# Editing a minibinder against a Paenibacillus WG repeat protein

The starting design is an 89-residue minibinder that rests mainly on its second helix and fourth strand. Its target is a WG containing repeat family protein from Paenibacillus, possibly a single domain of it. All structures and binding outcomes here are computed, and none come from measurement.

Target: MDETGNVVIPPQFSSVSPFSEGLAGVSIDGDKYGFINKLGEFVIPPQYYQVKDFSEGLAGFRFKTGGKWGYLNSLGEAVIRPKFQTVWAFVDGLAPVESKDRYGYIDRKGRYVLKNVFNTAHELKSGLGLVTYDGEWGYIDRYGHWVYKPNPG

Starting design: MDFVKPSLNLDDLKTKKKVEKFLKENGIGEGISYKSYDFVIDKILDAVDANKEFYIKQEGNKLILRIKNKVYIAQDIDGEFLMYRIDLK

Predicted starting complex, target first:
């Protein structure tokens, strides 16, 4: 309901992601995603084929199916242009991303901190990334030091 | 359970909503974490765009997705999202 006495019923969303950092990725038609605030108002209008949740001020996005992923800020600006096969959330200033079928970790400017050499990589937790390298699981820190080796015994 | 593949025209799987419907109609999604489900949908959409067949099954809280020579395994163990890719020869 607006101040003019007209009842405004928000559109029924066909897909809603969880709120993260006050914004949720939503689609009206299942094809185009934008972001709404907790009042159900679009802050970033529907224009993306897919989006990820916001984390540390950035969210993954792509413009079309089969397209590359980049990251946008809460104003809808592409801070990291689309270039990755897969993106995950920023945690502790780094995000795991896939390029050329290998994962690495990038900073908030899209620069590799750990080059894309891993078969898989997960978001940092307690300062460590769970990765696979040459088929072996391990934990690596942001400086490229292995904190756990999978075969001590 | 055996792998499920689409019996529908792949053009009917070109949106997240339509892929979600396909998965639900084939009994896939119950007990699956949001991250596992979302990841698999992303890969299915990529496969559909590339006109590639995909095969999907659920084993408990684990999703197993095959696209050509790549097998993706996504699951949640004790609140931790885990994804693993096996490249077949």

Helix 2 presents charged side chains to target K52, R62, E98 and E123, and nonpolar ones to target Y49 and W88. Strand 4 forms backbone hydrogen bonds with target T120 and H122. Each design below is compared with the parent sequence, the best found up to that point. Edits always refer to the binder.

## 1. F39D/E80L

Binder F39 packs against target W88, and binder E80 pairs with target K125. With both replaced, predicted binding is greatly reduced. D39 finds a salt bridge to target K52, but the ring contact and the K125 charge pair disappear, and binder M83 loses its hold on target Y103 and T120. The new bridge seems a poor substitute.

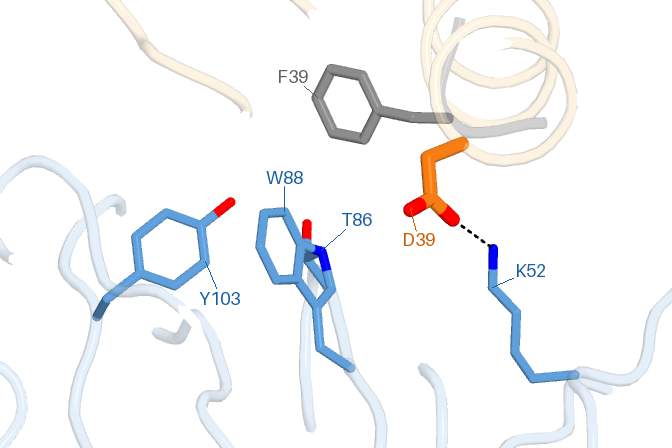
F39D near target K52 and W88, with the old side chain gray, the new one orange and target residues blue. In every panel, a dashed line is a polar contact in that particular model; some don't hold up in repeat predictions, and the text doesn't count them.

## 2. K43V/L45Y

Binder K43 bonds to target T86 and E98, while binder L45 lies against target Y49. The model rates this design far less likely to bind. Y45 adds a hydrogen bond to Y49, but V43 makes no lasting contact. Valine's lack of both charge and reach is a plausible cause.

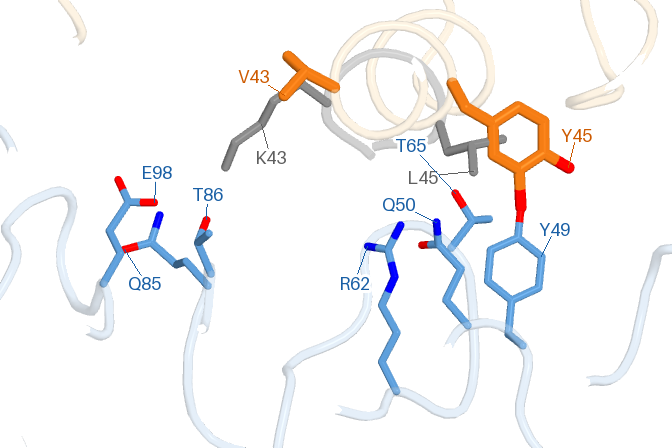
L45Y and K43V with target Y49, T86 and E98.

## 3. Y34Q/L45F/D46F

Binder Y34 only grazes the target, L45 contacts target Y49, and D46 pairs with target R62. Predicted binding falls sharply. Q34 has no stable partner, F45 stays on Y49, and F46 settles against target Q85. Binder D42 takes over R62, but the bridge from binder D38 to target K52 breaks, suggesting that the helix cannot easily spare an acid.

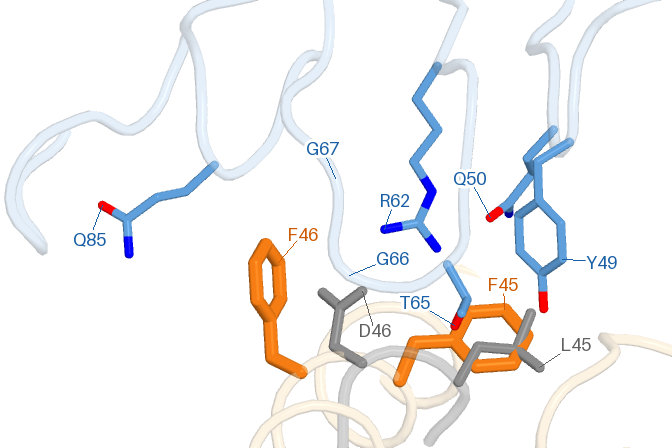
L45F and D46F with target Y49, R62 and Q85.

## 4. D49L/E80Q

Binder D49 sits against target T65 and G66, and binder E80 bridges to target K125. Predicted binding is improved, and this design becomes the parent sequence. L49 packs against target Y49 and K64, Q80 meets target L130, and binder L45 gains target Q50. Added packing may outweigh the lost bridge, particularly as D49 had no charged partner to offset the cost of shedding water.

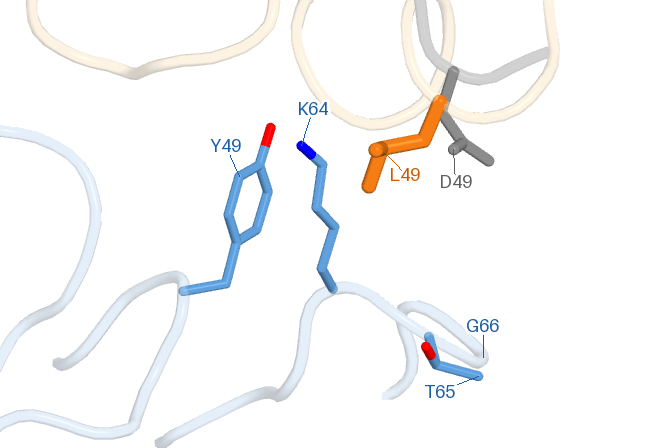
D49L with target Y49, K64, T65 and G66.

## 5. K43Q/Q80Y/M83S

Binder K43 holds target T86 and E98, Q80 touches target L130, and M83 packs against target Y103 and T120. By the model, binding is much less likely. No reliable arrangement of the complex emerges, so contacts cannot explain the result. Losing the lysine's charge and the methionine's bulk together is one possibility.

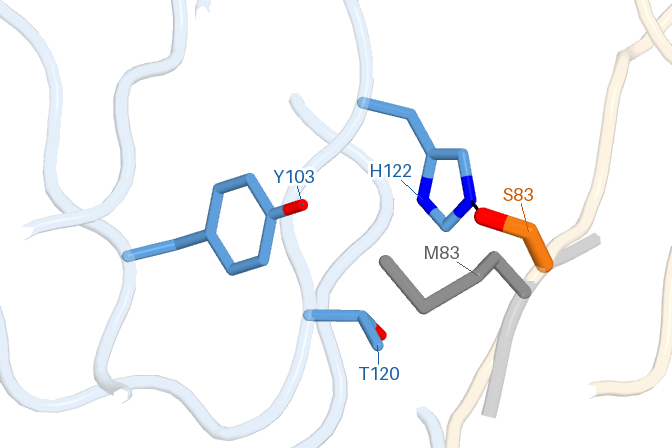
M83S with target Y103, T120 and H122.

## 6. D42A/R85A

Binder D42 bonds to target Q50 and K52, and binder R85 to target E98 and D101. Predicted binding is reduced. A42 keeps only a backbone hydrogen bond to target R62, and A85 merely brushes target T120. The decline probably reflects the two missing salt bridges and their accompanying hydrogen bonds.

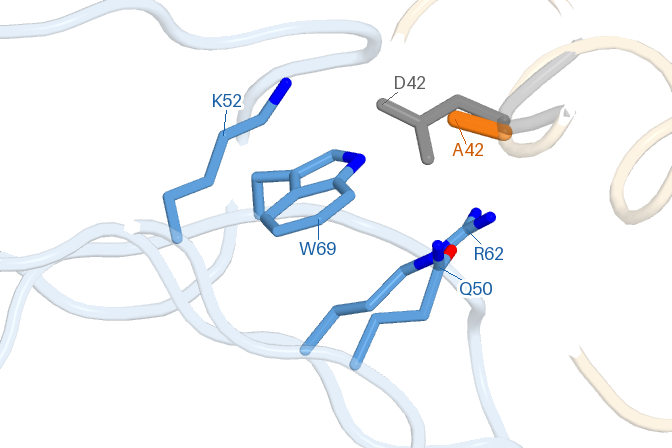
D42A with target Q50, K52 and R62.

## 7. F39L/L49I

Binder F39 rests on target W88, and binder L49 on target Y49 and K64. Predicted binding drops steeply. L39 still reaches W88, but I49 moves to target T65, and binder L45 leaves target Y49 and Q50. Leucine may cover the tryptophan less well than a ring does, or the β-branched isoleucine may disturb the helix's seating.

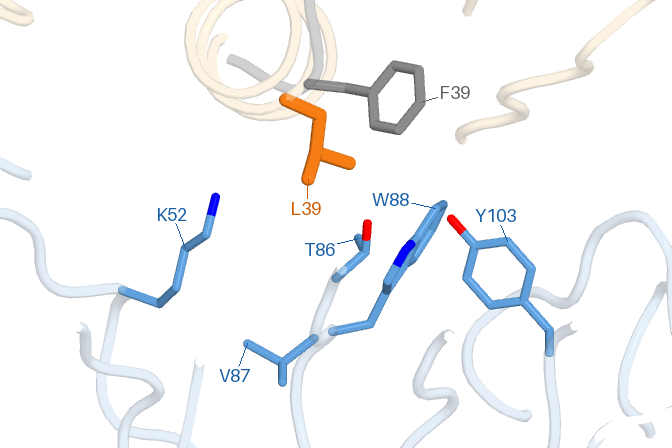
F39L with target W88 and Y103.

## 8. K16E/L45W/F81L

Binder K16 lightly touches target Y33, L45 packs against target Y49 and Q50, and F81 against target W88 and H122. This design is far less likely to bind, by the model. Its placement is too uncertain for contacts to give a reason. Position 45 may lack room for tryptophan, which would fit the results with tyrosine and phenylalanine there.

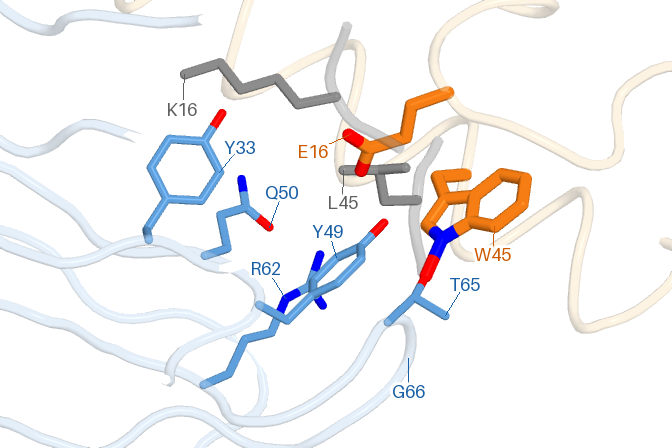
L45W and K16E with target Y33, Y49 and Q50.

## 9. L49S/F81M/M83H

Binder L49 contacts target Y49 and K64, F81 contacts target W88 and H122, and M83 contacts target Y103 and T120. The model rates this design more likely to bind, so all three edits enter the parent sequence. S49 touches target T65, and M81 retains W88. H83 packs against W88, Y103 and H122, keeps the strand's backbone bonds, and adds hydrogen bonds to T120 and the backbone of target A121. A ring that also hydrogen-bonds appears to suit this partly aromatic, partly polar site, although the edits are not separated.

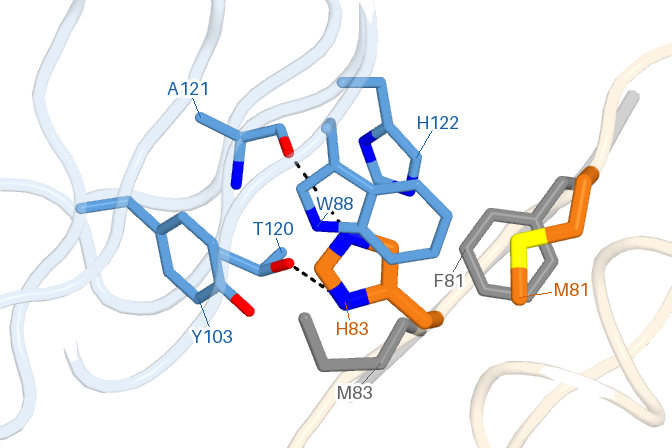
M83H and F81M with target W88, Y103, T120, A121 and H122.

## 10. K35G/L82T/R85Y

Binder K35 pairs with target E123, L82 packs against target H122, and R85 engages target E98 and D101. The result is reduced predicted binding. G35 makes no lasting contact, T82 stays on H122, and Y85 turns toward target N119 and T120. Binder K70 also releases D101. The loss of three salt bridges to target acids is the likely cost, and glycine may loosen the helix.

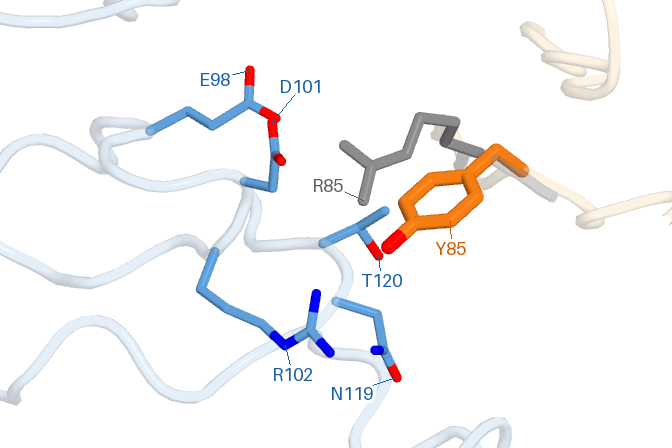
R85Y with target E98, D101, N119 and T120.

## 11. H83M/Y84K

Binder H83 is enclosed by target W88, Y103 and H122, and binder Y84 lies on target W137. Predicted binding declines. M83 keeps the backbone bonds and Y103 but lacks histidine's extra hydrogen bonds and its packing with W88 and H122. K84 still touches W137. This is consistent with a preference for histidine, though losing the tyrosine ring may contribute.

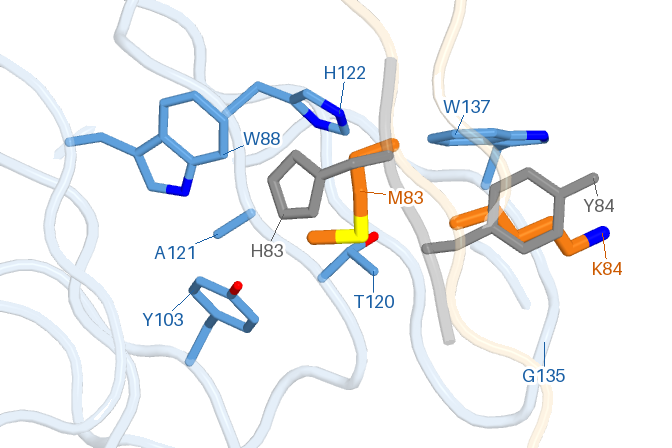
H83M and Y84K with target W88, Y103, H122 and W137.

## 12. D42E/Q80R

Binder D42 contacts target Q50, K52 and W69, while binder Q80 skims target H122, K125 and L130. The model finds this design less likely to bind. E42 keeps K52 but switches its hydrogen bond from Q50 to W69, and binder D38 loses its bridge to K52. R80 bonds to the backbone of target E123 and lies against K125. The longer acid may fit less well, and the adjacent positive charges may repel.

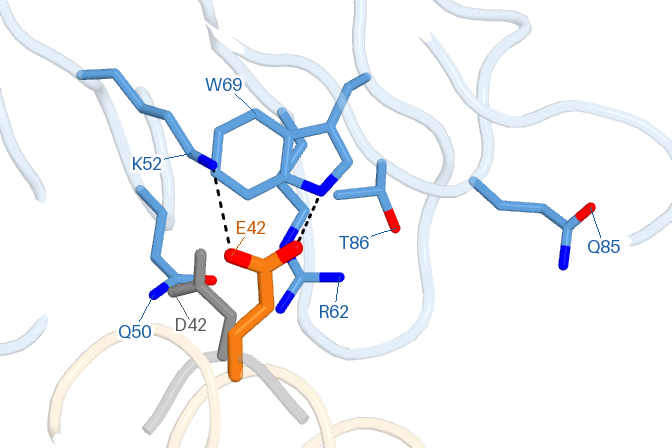
D42E with target Q50, K52 and W69.

## 13. F39W/Q80Y

Binder F39 packs against target W88, and binder Q80 has only glancing contacts. Predicted binding is essentially unchanged, and the parent sequence stays. W39 maintains the ring contact, and Y80 packs against target H122, K125 and L130, but binder K70 and R85 each lose a bond to target D101. Both positions appear to accept large aromatics, with gains and losses perhaps cancelling.

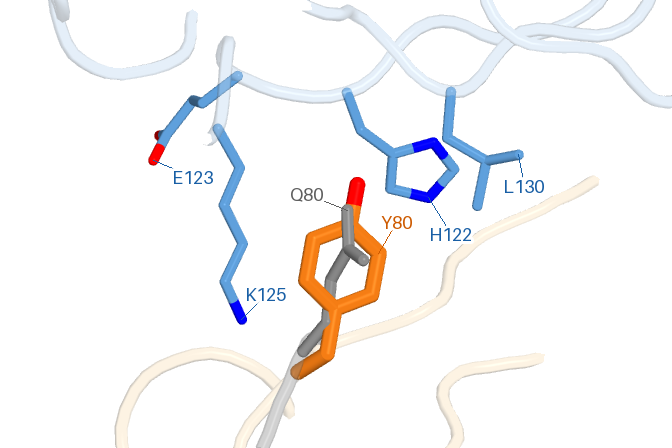
Q80Y with target H122, K125 and L130.

## 14. D46Q/H83T

Binder D46 pairs with target R62, and binder H83 packs against target W88, Y103 and H122. A large reduction in predicted binding follows. Q46 trades the salt bridge for a hydrogen bond to the backbone of target Q85. T83 keeps the backbone bonds and hydrogen-bonds to H122, but loses the packing. Hydrogen bonds alone seem unable to replace a charge pair and a fitted ring.

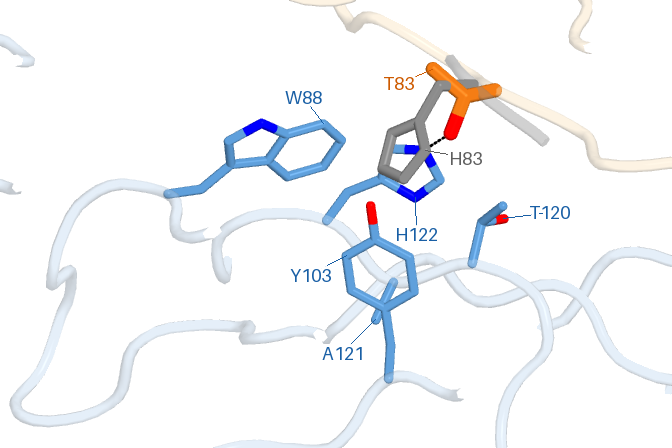
H83T with target W88, Y103 and H122.

## 15. F39S/K43V/H83A

Binder F39 and H83 both touch target W88, and binder K43 bonds to target T86 and E98. Binding becomes far less likely, by the model. S39 still touches W88, V43 has no stable partner, and A83 keeps just one backbone bond, to target H122. The smaller side chains probably leave W88 poorly covered while giving up a bridge to E98.

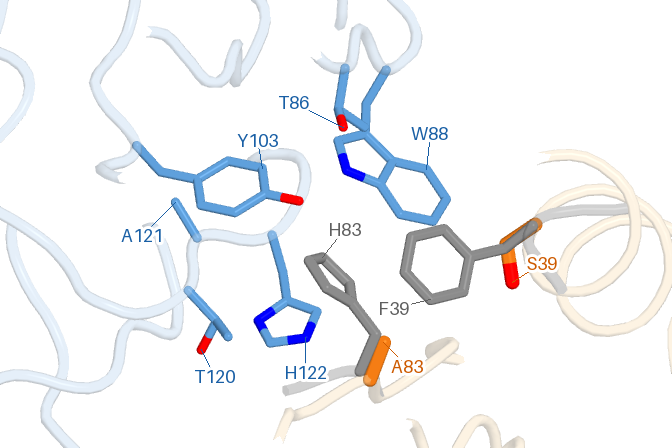
H83A and F39S with target W88, Y103 and H122.

## 16. K70R/D78Y

Binder K70 bridges to target D101, whereas binder D78, in a loop, has no regular partner. Predicted binding stays about the same, and neither edit is kept. R70 preserves the bridge, binder R85 adds another to D101, and Y78 remains without a steady contact. Either basic residue seems to serve at position 70.

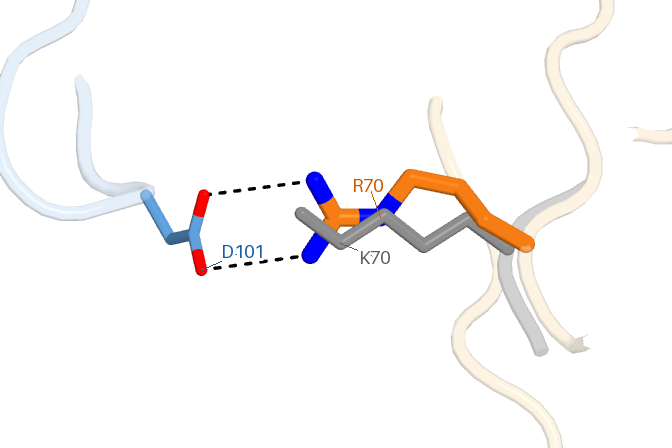
K70R with target D101.

## What the predictions favor

The best design is design 9, which differs from the start by D49S/E80Q/F81M/M83H. Its interface is modelled with confidence, and its predicted binding is improved over the start.

Final design: MDFVKPSLNLDDLKTKKKVEKFLKENGIGEGISYKSYDFVIDKILDAVSANKEFYIKQEGNKLILRIKNKVYIAQDIDGQMLHYRIDLK

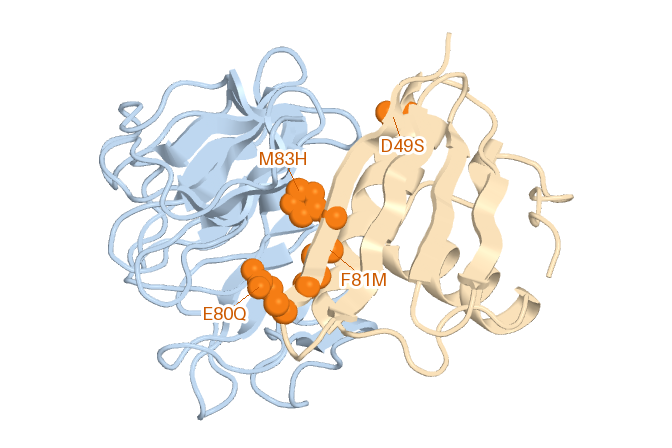
The final complex, with the target pale blue, the binder pale orange and side chains that differ from the start as orange spheres.

Because every design combines edits, preferences at single positions are inferences. The predictions favor a well-packed aromatic center. Binder position 83 does best with histidine, which fits among target W88, Y103 and H122 while its backbone bonds to T120 and H122. Position 39 favors phenylalanine or tryptophan against W88, supported by M81 in the best design, and binder Y84 covers target W137.

Around that center, the predictions favor matched charges. These are aspartates at binder 38, 42 and 46 facing target K52 and R62, and basic residues at binder 35, 43, 70 and 85 facing target E123, E98 and D101. Leucine suits binder position 45 against target Y49. Positions 49 and 80 are more permissive, with leucine or serine accepted at 49 and glutamine or tyrosine at 80.

The changes to avoid, by the model, are small residues at 83, non-aromatic residues at 39, aromatic residues at 45, and loss of the charges at 42, 43, 46 or 85.